Researcher: The surface this minibinder covers is a set of strands and neighbouring loops on a DUF4926 domain-containing protein from Pseudomonadota.

The target sequence is: MDAKLPPRPSPMDAVALLSERPADKLARGQVGTVVETLDEATALVEFSDDNGEAYAIVPVALTDLMVLRYARLAAE

The starting binder is: MEFIMRELAKDFLKSKKKEASFIMFIPEGIVIEFEARLENGELVLEGRDVSEVKSEEARELAELIIENNARFFEKLVEKAVKEILASQ

Computed backbone of the complex, before any changes:
């Protein structure tokens, strides 16, 4: 039995960097948004500054990304 | 992230207490709650590691995610709240 292919991020998914990228001034744990998947091993990821504006859009290996999952909690 | 933050801003504004949270699920059992609330009349967003099982490595990763992103998320939620209020 072969395992299913591992999940790939989709456009609009939130992802976190697993390794720093000093050349792009990006830190380990920094969250970005997937713009598109480039191939089976690479995604194009947008990282934004504190104002929500993109300051880096870079190809990142999927092995350096962690897909984040969310659930909202409604407050009363 | 802007979409998620805009949805959180809507939840915040609908809440009588002006509180709203989202949970971030990360592989290996890490769970972080990010909560937006009013503190002294200002919107504040804080992250808390609420994972039940923690290796030292998982704890360090959770702390990095909180430290590196909480103010970013806070500014996005604040911006979304202001935009929603301006459109009313």

Modeller: The binder's first strand pairs with target Arg69, Ala71 and Leu73, with a helix contacting the target on either side. All structures and binding effects here are computed, and only experiments could confirm them.

Researcher: With that design as the baseline, what does p.Lys17Arg do? This binder loop lysine grazes target Glu76.

Modeller: It is predicted to be harmless, but only improvements are carried forward. Arginine finds no lasting contact, so the position probably contributes little.

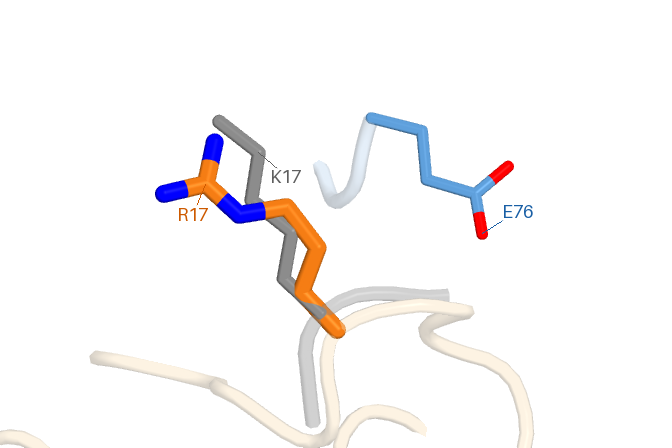
The p.Lys17Arg site by target Glu76, with the old side chain gray, the new one orange and target residues blue. The close-ups each come from a single predicted structure, whose polar contacts are dashed; the text counts only contacts that most of the models share.

Researcher: And p.Phe22Leu, on the first strand? Phenylalanine rests against target Tyr70 and Arg72.

Modeller: The prediction is neutral. Leucine keeps only the tyrosine contact, suggesting the ring's packing on arginine is dispensable.

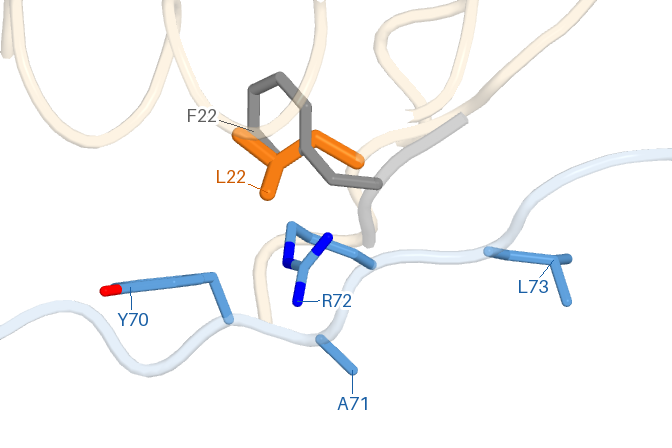
The p.Phe22Leu site with target Tyr70 and Arg72.

Researcher: In the second helix, binder Leu76 just brushes target Gly52. What about p.Leu76Met?

Modeller: No real change is expected. Methionine makes no steady contact, leaving little to distinguish the two.

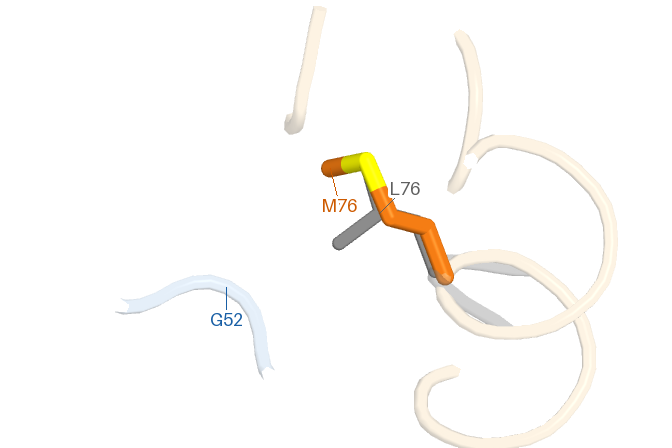
The p.Leu76Met site with target Gly52.

Researcher: Binder Ile23 pairs its backbone with target Ala71 and touches target Leu73. How does p.Ile23Leu fare?

Modeller: It is predicted to be harmless, probably because leucine preserves both interactions.

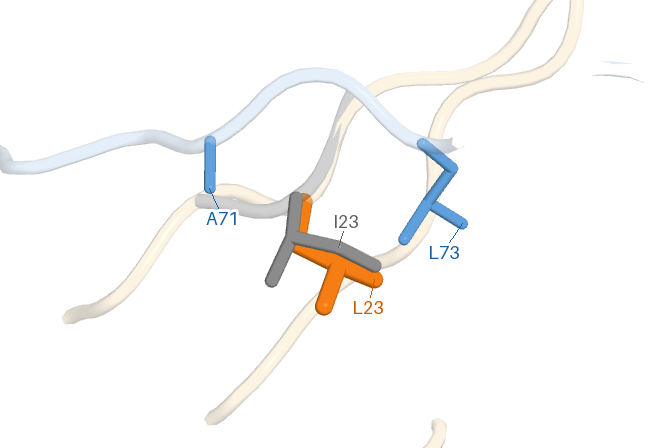
The p.Ile23Leu site with target Ala71 and Leu73.

Researcher: What if p.Phe22Glu replaces the ring lying against target Tyr70 and Arg72?

Modeller: That is predicted to be helpful, and becomes the baseline. Glutamate hydrogen-bonds to the tyrosine and forms a salt bridge with the arginine. Those polar interactions may help in this setting, though other contacts also shift, with binder Phe3 and Glu7 reaching target Tyr70.

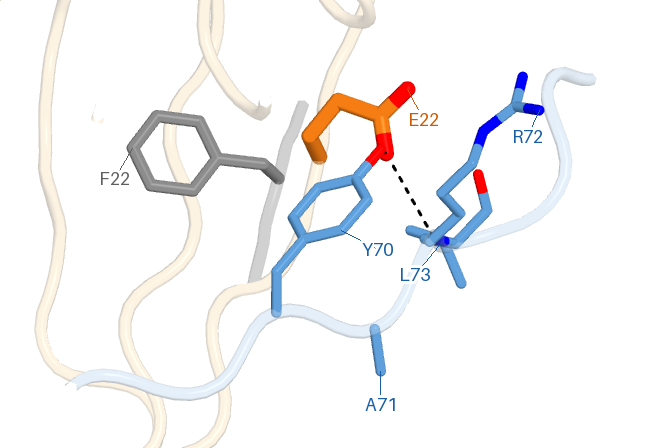
The p.Phe22Glu site with target Tyr70 and Arg72.

Researcher: One mutant combines p.Glu7Gly, p.Met24Phe, p.Phe72Ile and p.Leu76Met. Beforehand, the first-helix glutamate contacts target Tyr70 and Arg72, the strand methionine target Leu68, and the second-helix phenylalanine target Ser48; the leucine has no steady partner.

Modeller: Together they are predicted to be helpful, and all four stay. Binder Gly7 hydrogen-bonds through its backbone to target Arg72, binder Phe24 adds target Tyr70, binder Ile72 adds target Asp49, and binder Met76 reaches target Gly52. Broader packing may explain the gain, but no single replacement can take credit.

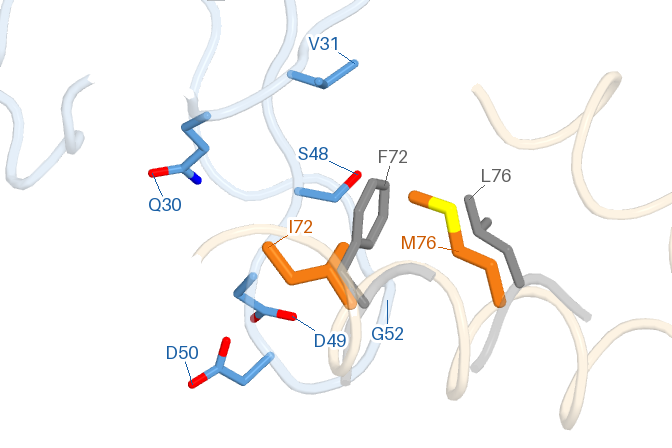
The p.Phe72Ile and p.Leu76Met sites with target Ser48, Asp49 and Gly52.

Researcher: How about p.Ile4Val, p.Leu64Met, p.Asn68Tyr and p.Ile72Val together? Binder Ile4, in the first helix, touches target Tyr70. In the second, Leu64 touches target Arg28, Asn68 hydrogen-bonds to that arginine's backbone, and Ile72 meets target Ser48 and Asp49.

Modeller: This mutant is predicted to be severely harmful. Binder Tyr68 leans on target Ala27 without the hydrogen bond, and binder Val72 loses target Asp49, while the other two keep their partners. Either loss could matter, but their effects cannot be separated.

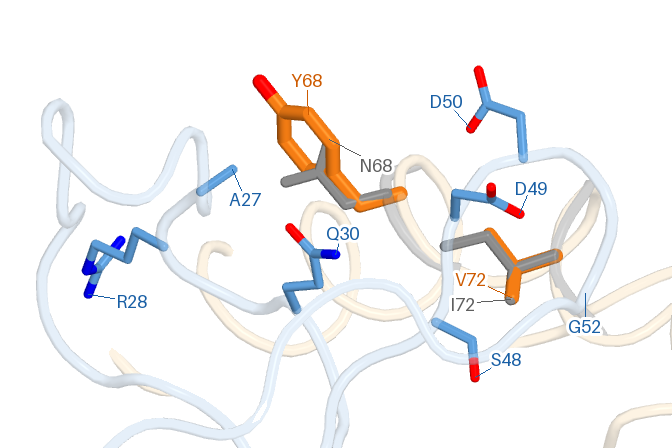
The p.Ile72Val and p.Asn68Tyr sites with target Ala27, Arg28, Ser48 and Asp49.

Researcher: What does p.Ile23Leu do on the current baseline, where isoleucine still meets target Ala71 and Leu73?

Modeller: Here it is predicted to be very harmful. No reliable bound arrangement emerges, so contacts cannot explain why. A replacement tolerated in one background need not be tolerated in another.

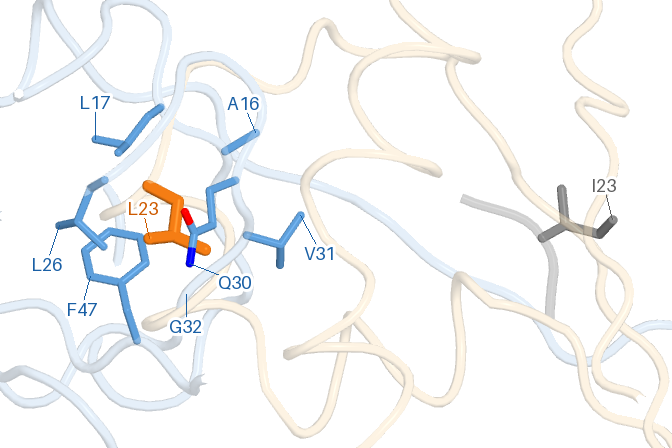
The p.Ile23Leu mutant laid onto the baseline's pose, with target Ala16, Gln30 and Val31 among the residues drawn.

Researcher: And p.Phe25Ile? This strand phenylalanine both pairs with and lies against target Arg69.

Modeller: The computed effect is negligible. Isoleucine gives up the packing but retains the backbone hydrogen bond, which may be what counts.

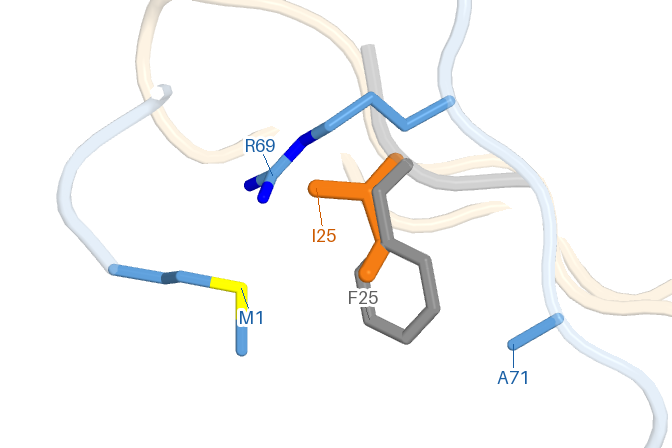
The p.Phe25Ile site with target Arg69 and Ala71.

Researcher: Binder Glu22 now touches target Tyr70 and forms a salt bridge with target Arg72. What follows from p.Glu22Leu?

Modeller: It is predicted to be helpful and joins the baseline. Leucine contacts only the tyrosine, which binder Phe25 also reaches. Since leucine merely matches phenylalanine in the starting design, where glutamate beats it, the preference seems to depend on the surrounding replacements.

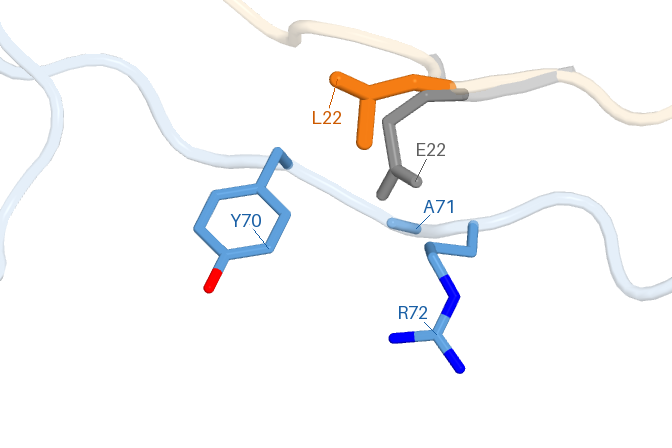
The p.Glu22Leu site with target Tyr70 and Arg72.

Researcher: Further along the strand, binder Ile26 covers target Met66 and Leu68. What about p.Ile26Gly?

Modeller: Removing that side chain is predicted to be helpful, so glycine stays. It hardly reaches the target, but binder Ile30 now meets target Met66, binder Met1 target Ala14, and binder Asn68 target Ala27. Less bulk or greater backbone freedom may let the binder settle differently.

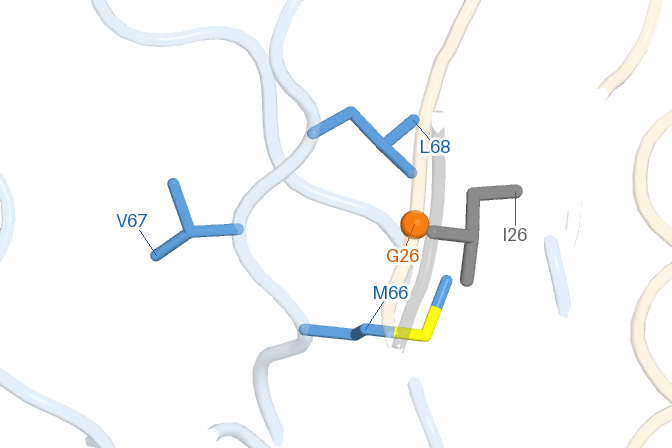
The p.Ile26Gly site with target Met66, Val67 and Leu68.

Researcher: With binder Leu22 against target Tyr70, how does p.Leu22Ile compare?

Modeller: They are predicted to be about equal. Isoleucine also touches target Arg72, but apparently does much the same hydrophobic job.

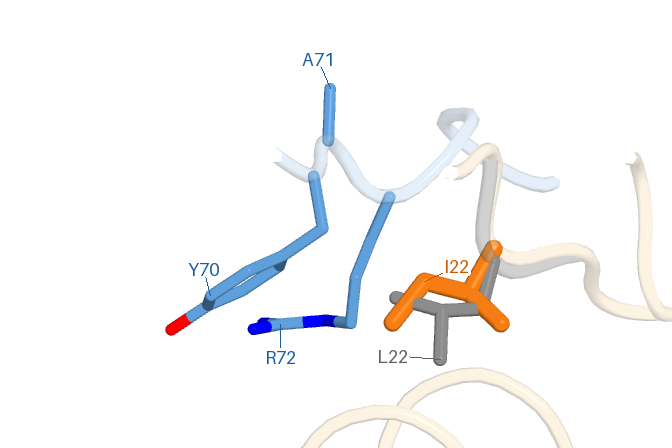
The p.Leu22Ile site with target Tyr70 and Arg72.

Researcher: And p.Met1Arg? The terminal methionine sits against target Ala14 and Val31, its backbone bonded to target Thr33.

Modeller: It is predicted to be harmless. Those contacts give way to a backbone hydrogen bond to target Glu46, while binder Phe24 picks up target Ala14, perhaps compensating.

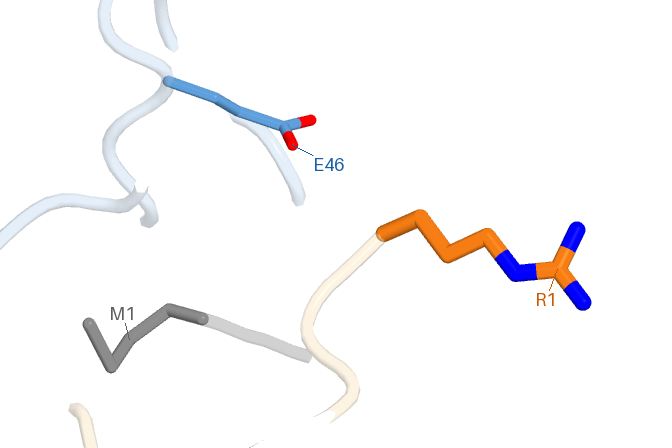
The p.Met1Arg site with target Glu46, the old binder laid onto the new pose.

Researcher: Binder Lys75, in the second helix, touches target Asn51. What does p.Lys75Arg change?

Modeller: Essentially nothing, by prediction. Arginine keeps that contact, as seems reasonable for another long, positive side chain.

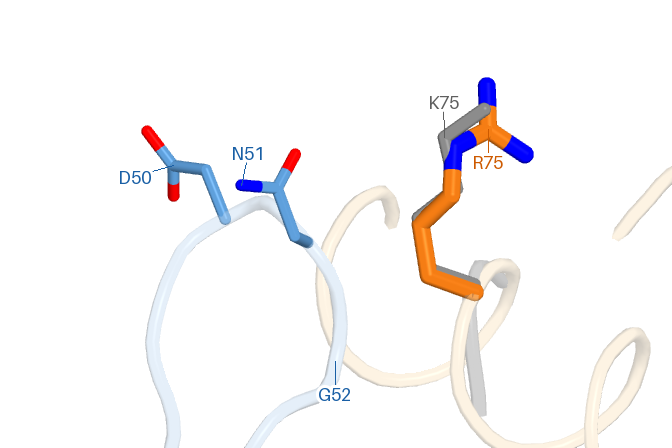
The p.Lys75Arg site with target Asp50, Asn51 and Gly52.

Researcher: What about p.Ile4Gln, where isoleucine lies against target Tyr70?

Modeller: The expected effect is neutral. Glutamine keeps the packing and hydrogen-bonds to that tyrosine and the backbone of target Met12. The cost of removing water from its amide may offset those bonds.

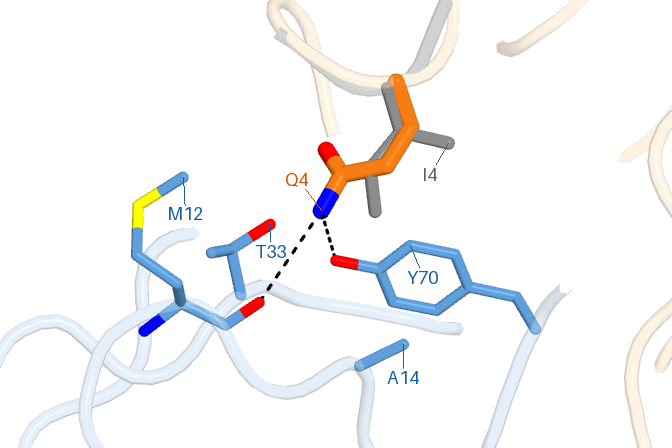
The p.Ile4Gln site with target Met12 and Tyr70.

Researcher: Consider p.Gly7Ala, p.Phe25Trp, p.Glu60Asp and p.Lys75Leu together. The glycine bonds to target Arg72, the phenylalanine pairs with target Arg69, the second-helix glutamate forms a salt bridge with target Arg28, and the lysine touches target Asn51.

Modeller: The combination is predicted to be harmful. Tryptophan extends over target Tyr70 and Ala71, and leucine keeps its partner. However, alanine trades the hydrogen bond for packing, and the shorter aspartate loses the salt bridge. These polar losses are plausible causes, though neither is isolated.

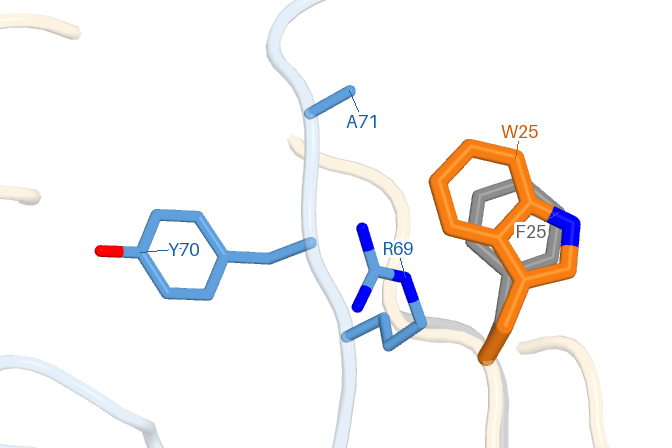
The p.Phe25Trp site with target Arg69, Tyr70 and Ala71.

Researcher: And p.Gly7Tyr alone, at the glycine whose backbone bonds to target Arg72?

Modeller: It is predicted to be harmless. Tyrosine lies against the arginine instead, suggesting that this hydrogen bond is replaceable.

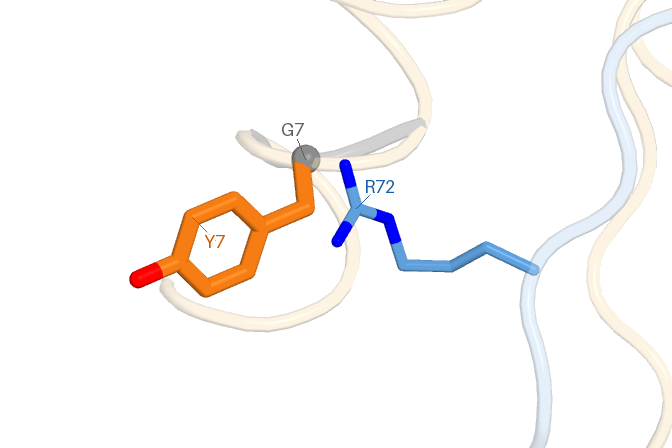
The p.Gly7Tyr site with target Arg72.

Researcher: Which design comes out best overall?

Modeller: The one carrying p.Glu7Gly, p.Phe22Leu, p.Met24Phe, p.Ile26Gly, p.Phe72Ile and p.Leu76Met relative to the start. It is predicted to be far better, with a confidently modelled interface.

Its sequence is: MEFIMRGLAKDFLKSKKKEASLIFFGPEGIVIEFEARLENGELVLEGRDVSEVKSEEARELAELIIENNARIFEKMVEKAVKEILASQ

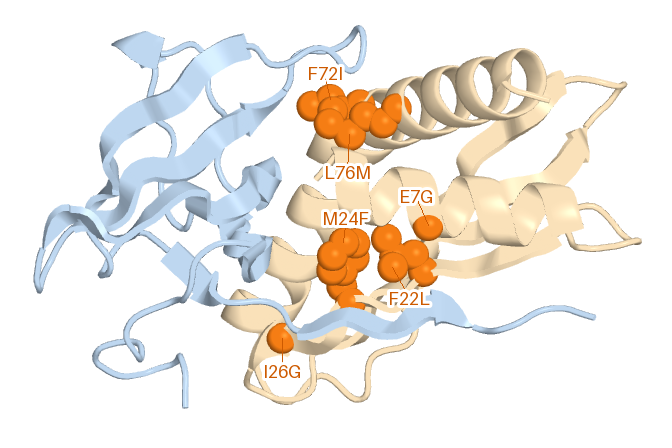
The whole final complex, with the target pale blue, the binder pale orange and side chains differing from the start as orange spheres.

Researcher: So what does this target want from a binder?

Modeller: The predictions favor a strand whose backbone at positions 21, 23 and 25 pairs with target Leu73, Ala71 and Arg69. In the final setting, they favor leucine or isoleucine at binder position 22 against target Tyr70, and glycine at 26. Phenylalanine at 24 covers target Leu68 and Tyr70, though its support comes only from a combined mutant, as does that for binder Gly7, Ile72 and Met76.

Along the second helix, the favored design uses Asn68 and Asn69 to hydrogen-bond to the target backbone at Arg28, Gly29 and Val31. Binder Glu60 supplies a negative charge for target Arg28, while binder Ile72 and Met76 cover target Ser48, Asp49 and Gly52.

The predictions argue against leucine at binder position 23 once its neighbours have changed and, less conclusively, against replacements that remove the polar contacts at 60 or 68. Binder positions 1, 4, 7, 17 and 75 each tolerate an alternative, but extra contacts alone do not ensure better predicted binding.